Target, a type II toxin-antitoxin system PemK/MazF family toxin from Betaproteobacteria: MYEAGSIVLIPFPFSDLSSSKRRPVLMLTTADARNDFIAMPLTSKPQPSPSLALTAGPLPEGGHLPLASWIKTDTAFSLSTTQVIKTLGRISEENRIYCVQQFCRYLRQGR

Starting antibody Fv: VH: QVQLQESGPGLVKPSETLSLTCSISGVPVSLDIWSWIRQSPGKGLEWIGYIDDGGRTNYNPSLKSRLTISVDTSKNQFSLKITSVTAADTAVYYCASNLPYDYPLLLYWGQGTPVTVSS VL: EIVLTQSPATLSVSPGGRASLSCRASQSIDDELSWYQQKPGQAPRLVIYGASQRYTDISPRFSGSRSGTDFNLTISRMQSGDFAVYFCQQGKNDLFTFGQGTKLEIK

The predicted pose of the binder on its target:
Amino acid sequence: MYEAGSIVLIPFPFSDLSSSKRRPVLMLTTADARNDFIAMPLTSKPQPSPSLALTAGPLPEGGHLPLASWIKTDTAFSLSTTQVIKTLGRISEENRIYCVQQFCRYLRQGR
Amino acid sequence: QVQLQESGPGLVKPSETLSLTCSISGVPVSLDIWSWIRQSPGKGLEWIGYIDDGGRTNYNPSLKSRLTISVDTSKNQFSLKITSVTAADTAVYYCASNLPYDYPLLLYWGQGTPVTVSS
Amino acid sequence: EIVLTQSPATLSVSPGGRASLSCRASQSIDDELSWYQQKPGQAPRLVIYGASQRYTDISPRFSGSRSGTDFNLTISRMQSGDFAVYFCQQGKNDLFTFGQGTKLEIK
């Protein structure tokens, strides 16, 4: 069961199952009845605002983040749970809500 | 938390097959990408190849024809075989975990196991 | 194949001093260079990734930099635990190569 706030790995490029490249994404939502969820990408490259920095190590709701990372809170997209390779861990509900709020603020600006 | 440990014979005769196993703890072997690396005075550190979480392998082209990397999920291990070994295959062998996003790097390493190819 | 050339082969530094190690790539690898520390009898340990990002719990005395295909590792206020061999590594297109190493020894 994939919970909202989970950080999961997906193939990169998307749906390229022949690639060994992966990308961590934050699940903003749990999966719906068709196994779809809304996600934000993570990167280990330092990012300016809007973003949320995560330190490496244990995650608040379980799991482990191997490198310091940034959630890109200006980017969201839909994915299927069938694309999830594994779960790395889960961020706090407070931080999940923060990411949602940053994305909504970004959208209201229209830039 | 993730730990890797190499095991296998320390002495292998020329022309025979070198066979090593890496035991993984802290994470299922099927959920990550794993490399073999070796280190010798003549060639320094040399990446041998990896096996990914889908069972696909990627080998160093200079060694490709002699290599097999495989996974045993029941034992939580992955293994290396090198056929037709020569003295040039004498090295310390490491297993390591790959980090397959933004920066290609080798994050967690085993302690290393020395292998000598000698008559 | 992308070749990483390290210099110098050996560098002697007094405790408390400053070390600068060089790694040059034979072709562009963007910022995808990592530095590892290896002490005798041990496996390499990640110190710097992405040319300049310190790994977890690595002292700010370690810093990495990039200029084109030239990369440097700088260690300030050298401590006894810093004397080791240092390797650079790249893995562009999933073909990994390492520099030959720089031995950092006490003067």
């Amino acid at each position: 069961m994939y919970e909202a706030g989970s950080i999961v790995l997906i193939p990169f490029p998307f749906s390229d199952l022949s690639s060994s490249k992966r990308r961590p994404v934050l699940m903003l939502t749990t999966a719906d009845a068709r196994n779809d969820f809304i996600a934000m990408p993570l990167t280990s490259k330092p990012q300016p605002s809007p973003s949320l920095a995560l330190t490496a190590g244990p995650l608040p709701e379980g799991g482990h983040l191997p490198l310091a990372s940034w959630i890109k809170t200006d980017t969201a997209f839909s994915l299927s749970t069938t694309q999830v390779i594994k779960t790395l861990g889960r961020i706090s509900e407070e931080n999940r809500i923060y990411c949602v709020q940053q994305f909504c603020r970004y959208l209201r600006q229209g830039r | 938390q993730v730990q890797l440990q190499e095991s296998g014979p320390g002495l292998v005769k020329p022309s025979e097959t070198l066979s090593l196993t890496c035991s993984i703890s802290g994470v299922p072997v099927s959920l990550d990408i794993w490399s073999w690396i070796r280190q010798s005075p003549g060639k320094g550190l040399e990446w041998i190849g990896y096996i990914d979480d889908g069972g696909r392998t990627n080998y160093n082209p200079s060694l490709k024809s002699r290599l097999t990397i495989s996974v045993d999920t029941s034992k939580n291990q992955f293994s290396l075989k090198i056929t037709s070994v020569t003295a040039a295959d004498t090295a310390v062998y490491y297993c390591a975990s790959n980090l397959p996003y933004d920066y290609p790097l080798l994050l967690y390493w085993g302690q290393g196991t020395p292998v000598t190819v000698s008559s | 194949e992308i070749v990483l050339t390290q210099s110098p082969a050996t560098l002697s530094v007094s405790p408390g001093g400053r070390a600068s190690l060089s790694c040059r790539a034979s072709q562009s690898i963007d910022d995808e260079l990592s530095w590892y520390q290896q002490k005798p009898g041990q496996a390499p340990r990640l110190v710097i990734y992405g040319a300049s990002q310190r790994y977890t719990d690595i002292s700010p005395r370690f810093s990495g930099s990039r200029s084109g295909t030239d990369f440097n590792l700088t260690i300030s206020r050298m401590q006894s635990g810093d004397f080791a061999v240092y390797f650079c590594q790249q893995g562009k297109n999933d073909l990994f190569t390492f520099g030959q190493g720089t031995k950092l020894e006490i003067k």

The site spanned strands and loops. The binder's CDR-H2 met the Leu17 to Arg22 stretch, CDR-H1 met Lys86, and CDR-H3 reached both a nonpolar patch (Leu9, Pro24, Pro66, Leu67) and the polar Thr43 to Lys45 segment. The light chain rested on Pro46 and Leu67.

Binder residues carry H: or L: for the heavy or light chain, and target residues have no prefix. Numbering is sequential along each chain. All structures and outcomes were predicted by computation, and none was checked by experiment. Each mutant was compared with the parent sequence, meaning the best design up to that point.

Mutant 1 combined H:R56S and L:Y55N. H:Arg56 had hydrogen-bonded to the backbone of Leu17 and Ser19, close to the like-charged Arg22, and L:Tyr55 had rested on Leu67. With these swaps, the binder was predicted to bind less avidly. The serine lost contact and the asparagine only grazed Leu67, suggesting that both were too short.

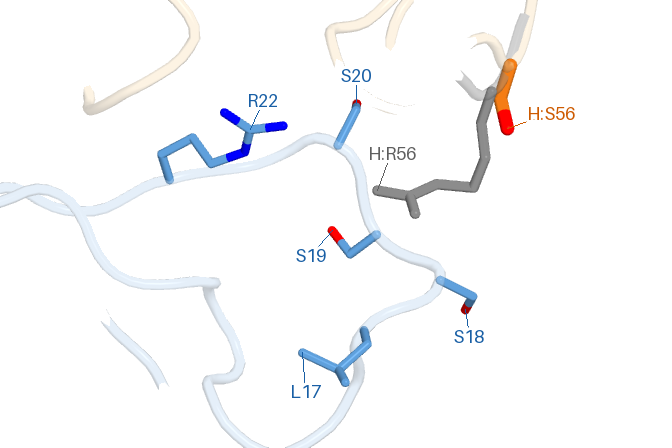
H:R56S beside Leu17 to Ser20 and Arg22, with the old side chain gray, the new one orange and target residues blue. Throughout, dashed lines are the polar contacts of just the one model drawn; a bond that most other predictions lack is treated as absent in the text.

Mutant 2 carried H:Y50N and H:D102S. H:Tyr50 had hydrogen-bonded to Ser20, while H:Asp102 had touched Thr43 and bonded to the side chain and backbone of Ser44. The takeaway was that predicted binding deteriorated. H:Asn50 made no lasting contact and H:Ser102 kept only side-chain bonding to Ser44, so either loss could have mattered.

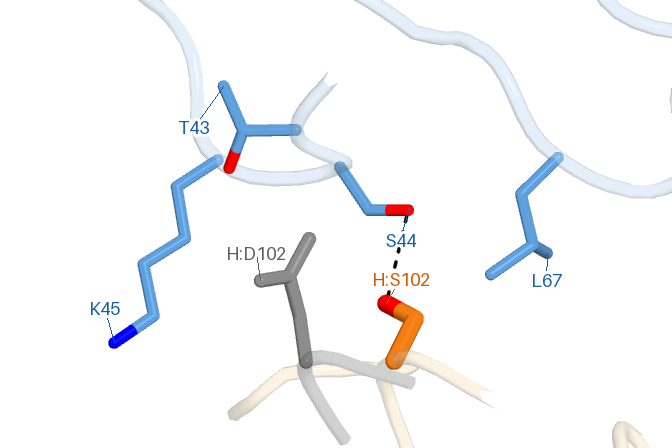
H:D102S with Thr43, Ser44, Lys45 and Leu67.

Mutant 3 made the swap L:D31S, at a CDR-L1 aspartate that had brushed Lys45. This appeared to impair modelled binding. The serine had no stable contact. Weaker attraction to the lysine was possible, but so marginal a contact explained little.

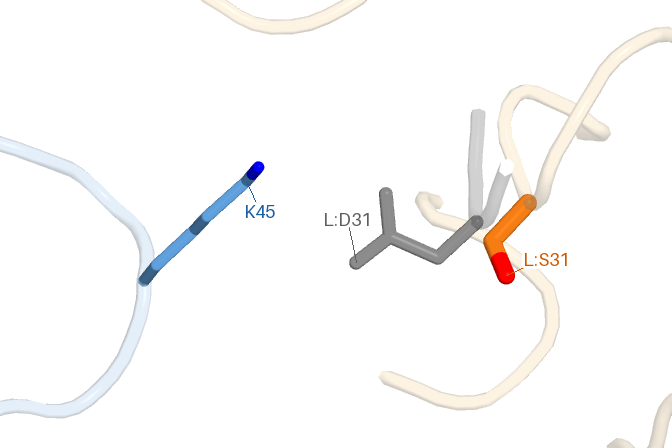
L:D31S near Lys45.

Mutant 4 paired H:D53H with H:R56K, replacing a salt-bridge partner of Arg22 and the arginine bonded to Leu17 and Ser19. This variant was computed to be a far worse binder than the parent sequence. The histidine still hydrogen-bonded to Arg22, the lysine merely skimmed Ser18, and H:Tyr101 left Leu9. Lost charge pairing and backbone bonding probably both hurt.

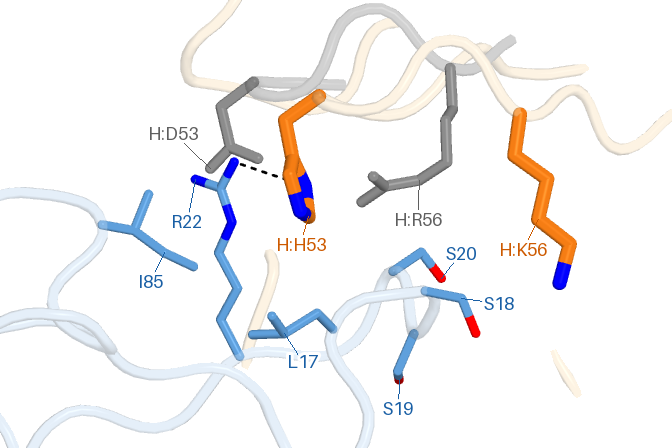
H:R56K and H:D53H with Leu17 to Ser20, Arg22 and Ile85.

Mutant 5 introduced H:D102A and L:Y49H, where the aspartate had engaged Thr43 and Ser44 and the framework tyrosine had covered Leu67. With this pair, the binder was expected to hold the target less tightly. The histidine stayed on Leu67, but the alanine made no lasting contact and H:Tyr103 left Ser44 and Lys45. Release of that polar segment was the likely cost.

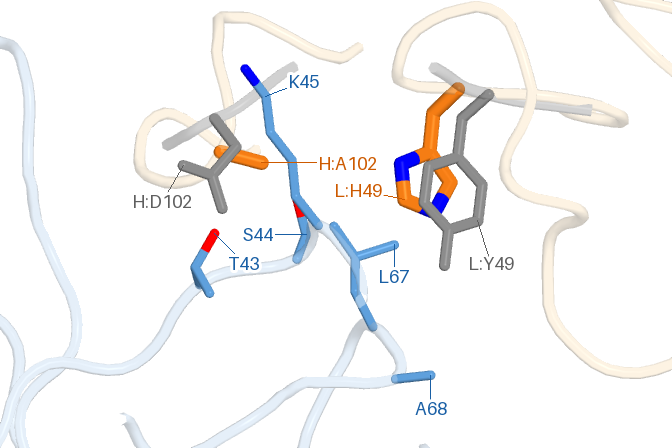
H:D102A and L:Y49H with Thr43 to Lys45, Leu67 and Ala68.

Mutant 6 carried H:Y50F and H:R56P, changing residues that had bonded to Ser20 and the nearby loop backbone, respectively. In short, predicted binding deteriorated. The phenylalanine lost contact and the proline only grazed Arg22. New salt bridges from H:Asp52 and L:Glu32 apparently could not replace the missing hydrogen bonds and lost packing around Ser44.

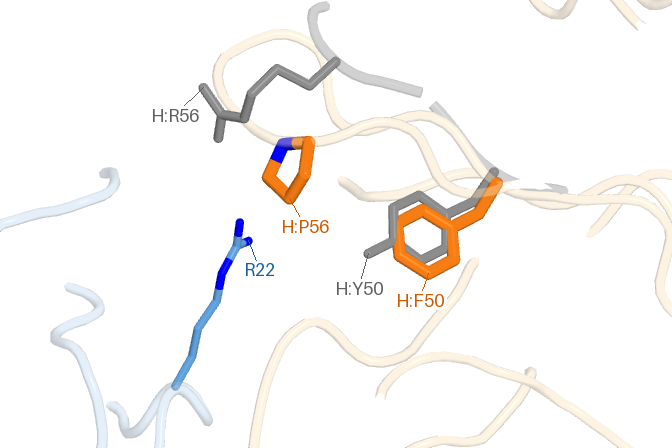
H:R56P and H:Y50F near Arg22, with the old binder superimposed on the new pose.

Mutant 7 joined H:D32V and H:L99P. H:Asp32 had formed a salt bridge with Lys86, and H:Leu99 had lain against Pro66 and Leu67. The swaps appeared to impair computed binding. Valine could not pair with the lysine's charge, and proline kept Pro66 but lost Leu67. Either could have accounted for the decline.

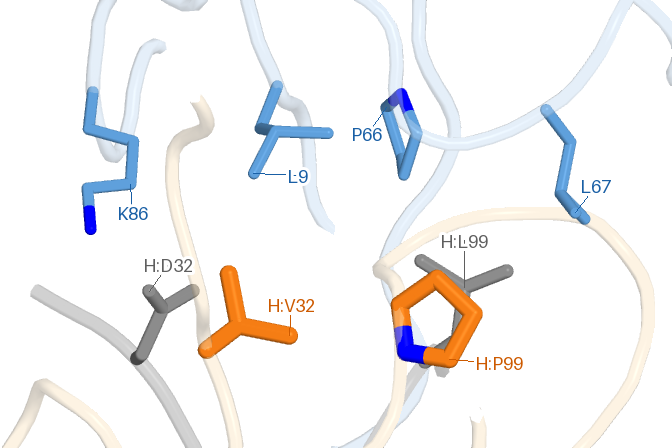
H:L99P and H:D32V with Leu9, Pro66, Leu67 and Lys86.

Mutant 8 applied L:D31N to the aspartate at the fringe of Lys45. The variant was a worse predicted binder than the parent sequence. Asparagine made no steady contact, and since it preserves size while removing charge, an electrostatic contribution seemed plausible.

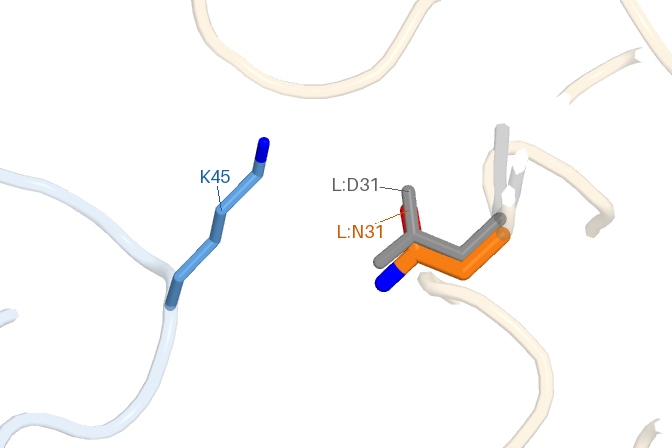
L:D31N near Lys45.

Mutant 9 combined H:Y108Q and L:D31W, whose original residues had lightly touched His64 and Lys45, respectively. With both, the binder was predicted to bind about as before, and the starting design remained the parent sequence. Neither new residue held a contact, but L:Gln53 gained a hydrogen bond to the Ser44 backbone. That might have offset the lost charge, though the role of L:Asp31 stayed uncertain.

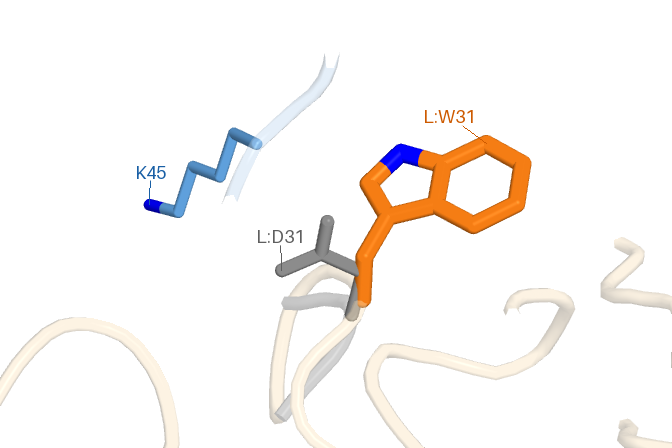
L:D31W near Lys45.

Mutant 10 made the swap H:Y101W in CDR-H3, where tyrosine had sat on Leu9, Pro24 and Pro66. The takeaway was that predicted binding improved, and this became the parent sequence. Tryptophan retained those partners and added Arg22, Leu65 and Leu88. Its larger ring probably covered the mostly nonpolar patch more completely.

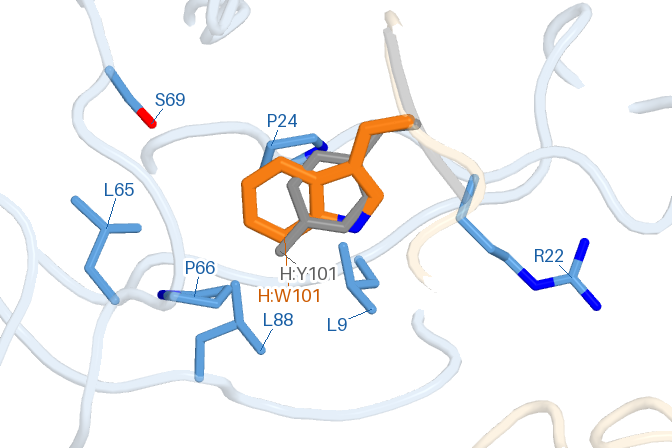
H:Y101W among Leu9, Arg22, Pro24, Leu65, Pro66 and Leu88.

Mutant 11 paired H:L99F with H:D102G. The leucine had contacted Pro66 and Leu67, and the aspartate had hydrogen-bonded to Thr43 and Ser44. The pair appeared to impair modelled binding severely. Phenylalanine kept the leucine's partners, but glycine hardly reached Ser44, and H:Pro100 lost its backbone bond to Arg22. Added bulk or glycine's flexibility may have unsettled CDR-H3.

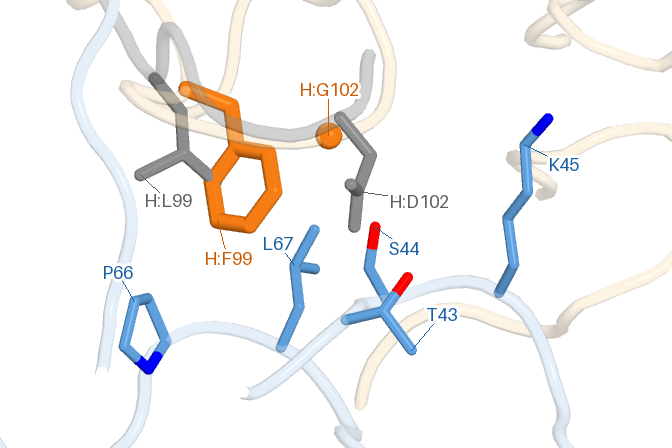
H:L99F and H:D102G with Thr43 to Lys45, Pro66 and Leu67.

Mutant 12 carried H:L99M and L:Y49N. Both old residues had leaned on Leu67, and the leucine also on Pro66. This variant was predicted to be a much worse binder than the parent sequence. Methionine preserved its position's contacts, whereas asparagine only brushed Ser44 and Leu67. Poorer coverage of Leu67 was a likely cause, although the swaps were not separated.

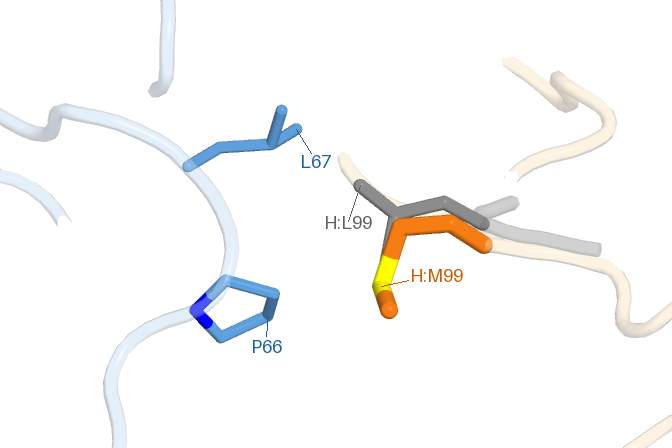
H:L99M beside Pro66 and Leu67.

Mutant 13 introduced L:Q53R at a CDR-L2 glutamine that had rested on Pro46. With this swap, the binder was expected to bind far less avidly. Arginine kept Pro46 and also reached Trp70, so the local contacts did not explain the drop. Extra positive charge near Lys45 may have been unfavorable.

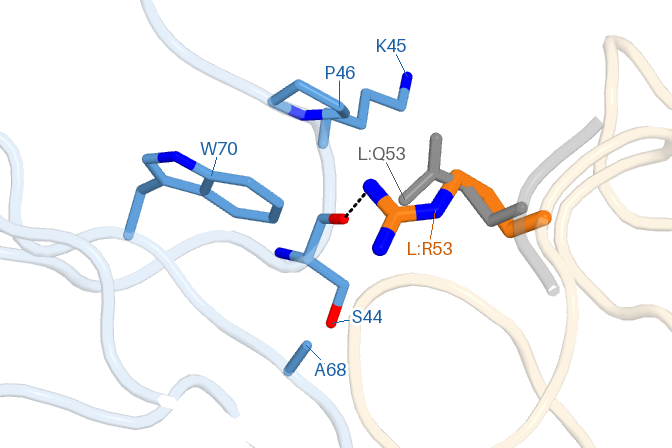
L:Q53R with Ser44 to Pro46, Ala68 and Trp70.

Mutant 14 combined H:L31Q and L:N93D. In the parent sequence, H:Leu31 had only skimmed Ile85 and Lys86, and L:Asn93 in CDR-L3 had no stable contact. The upshot was that computed binding improved, and both swaps were carried forward. Glutamine settled against Lys86, while the aspartate remained out of contact. Either that packing or added negative charge facing a basic site could have helped.

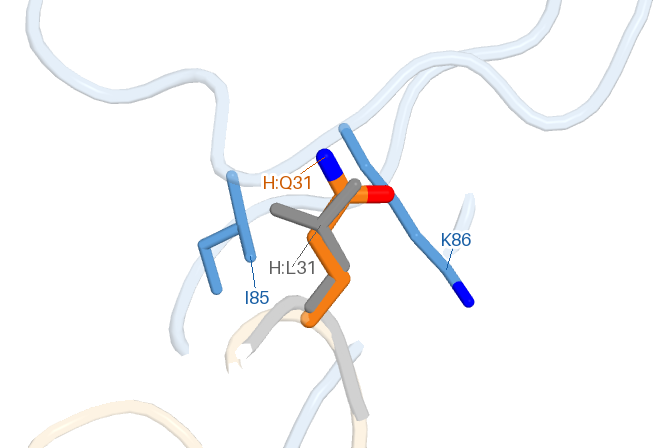
H:L31Q beside Ile85 and Lys86.

Mutant 15 joined H:D32Q and L:Y49V, replacing the salt-bridge partner of Lys86 and a tyrosine on Leu67. These appeared to weaken predicted binding greatly. Glutamine scarcely reached Lys86, valine still met Leu67, and H:Trp101 lost Leu65. As in mutant 7, the broken salt bridge was a plausible but unisolated cause.

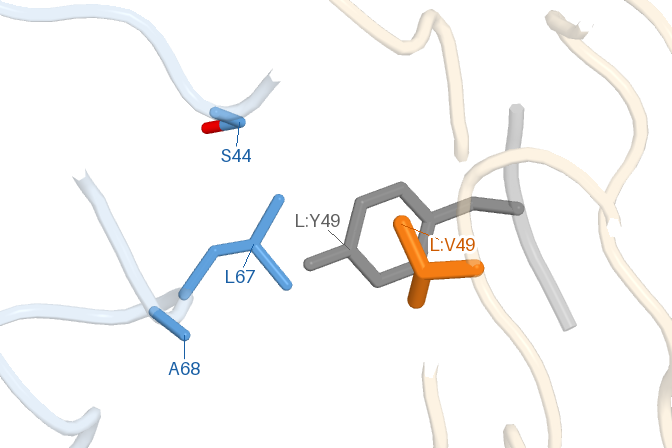
L:Y49V with Ser44, Leu67 and Ala68.

Mutant 16 carried H:D53H and H:R56S. H:Asp53 had paired with Arg22, and H:Arg56 had by now bonded to the Ser18 backbone. The variant was modelled as a far worse binder than the parent sequence. Histidine lay against Ile85, serine lost contact, and both H:Pro100 and H:Trp101 lost interactions with Arg22. A new bridge from H:Asp32 to that arginine apparently could not compensate.

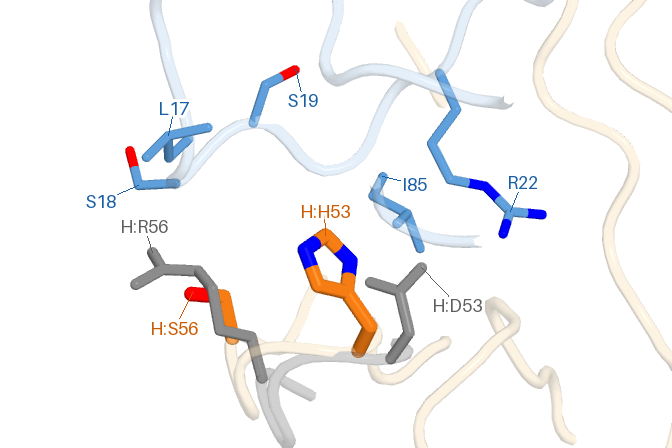
H:D53H and H:R56S with Leu17 to Ser19, Arg22 and Ile85.

Mutant 17 paired H:Q31G with H:P100H. The glutamine had lain against Lys86, and the proline had bonded backbone to backbone with Arg22. With these swaps, the binder was predicted to bind more avidly, and it became the parent sequence. Glycine only grazed Lys86, while histidine kept the backbone bond and added packing on Lys21. H:Asp52 traded its Ser20 hydrogen bond for a salt bridge to Arg22, and H:Trp101 reached Leu67. This rearrangement probably helped, but neither swap could be credited alone.

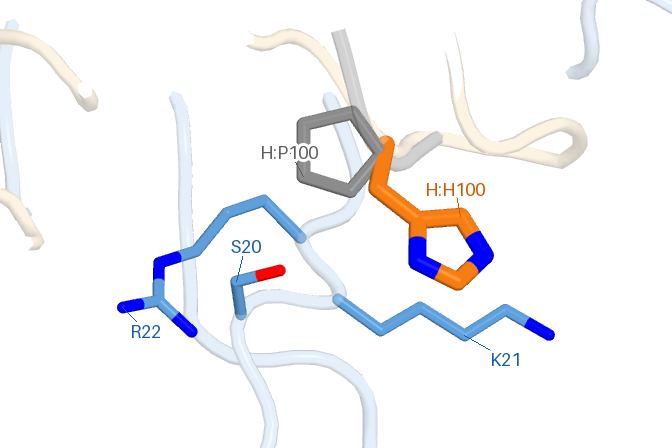
H:P100H with Ser20, Lys21 and Arg22.

Mutant 18 combined H:G31L and H:W101Q. The glycine had brushed Lys86, and the tryptophan had spanned the nonpolar patch. The takeaway was that predicted binding deteriorated sharply. H:Leu31 made a backbone hydrogen bond to Lys86, but H:Gln101 retained only Arg22 and Pro24. Lost hydrophobic burial seemed the likeliest reason, though the leucine may have contributed.

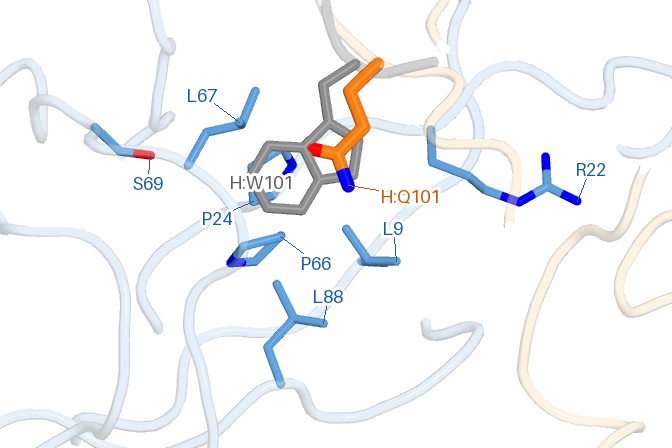
H:W101Q among Leu9, Arg22, Pro24, Pro66, Leu67 and Leu88.

The best design was mutant 17, predicted to bind far better than the start. It carried H:L31G, H:P100H, H:Y101W and L:N93D.

Final sequence: VH: QVQLQESGPGLVKPSETLSLTCSISGVPVSGDIWSWIRQSPGKGLEWIGYIDDGGRTNYNPSLKSRLTISVDTSKNQFSLKITSVTAADTAVYYCASNLHWDYPLLLYWGQGTPVTVSS VL: EIVLTQSPATLSVSPGGRASLSCRASQSIDDELSWYQQKPGQAPRLVIYGASQRYTDISPRFSGSRSGTDFNLTISRMQSGDFAVYFCQQGKDDLFTFGQGTKLEIK

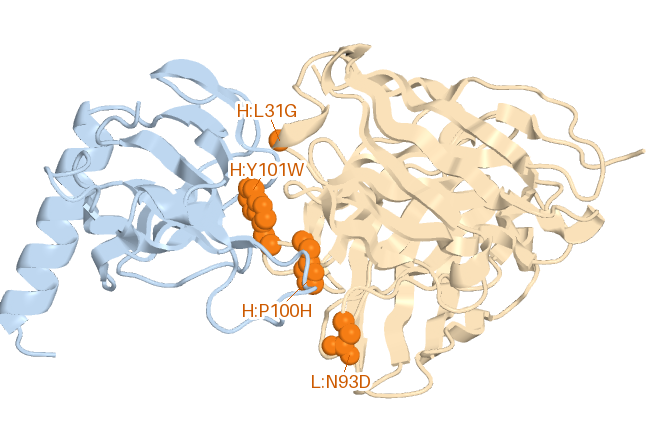
The final complex, with the target pale blue, the binder pale orange and side chains that differ from the start as orange spheres.

Overall, the predictions favored a large aromatic anchor surrounded by acidic and hydrogen-bonding residues. Tryptophan at H:101, covering the patch around Leu9, Pro24, Pro66 and Leu88, was the only gain traced to a single swap. H:Leu99, L:Tyr49 and L:Tyr55 supplied nonpolar cover for Leu67. Aspartates were favored at H:32 for Lys86, H:52 and H:53 for Arg22, and H:102 for Thr43 and Ser44. H:Tyr50 and H:Arg56 offered long hydrogen-bond donors to the serine-rich loop, which L:Asp94 also engaged in the final model, and H:His100 met Lys21 while its backbone held Arg22.

The predictions argued against neutralizing the salt-bridging aspartates or H:Asp102, shortening H:Arg56, or putting small polar residues on the nonpolar patch, though this evidence came from paired swaps. Single swaps also disfavored arginine at L:53 and serine or asparagine at L:31.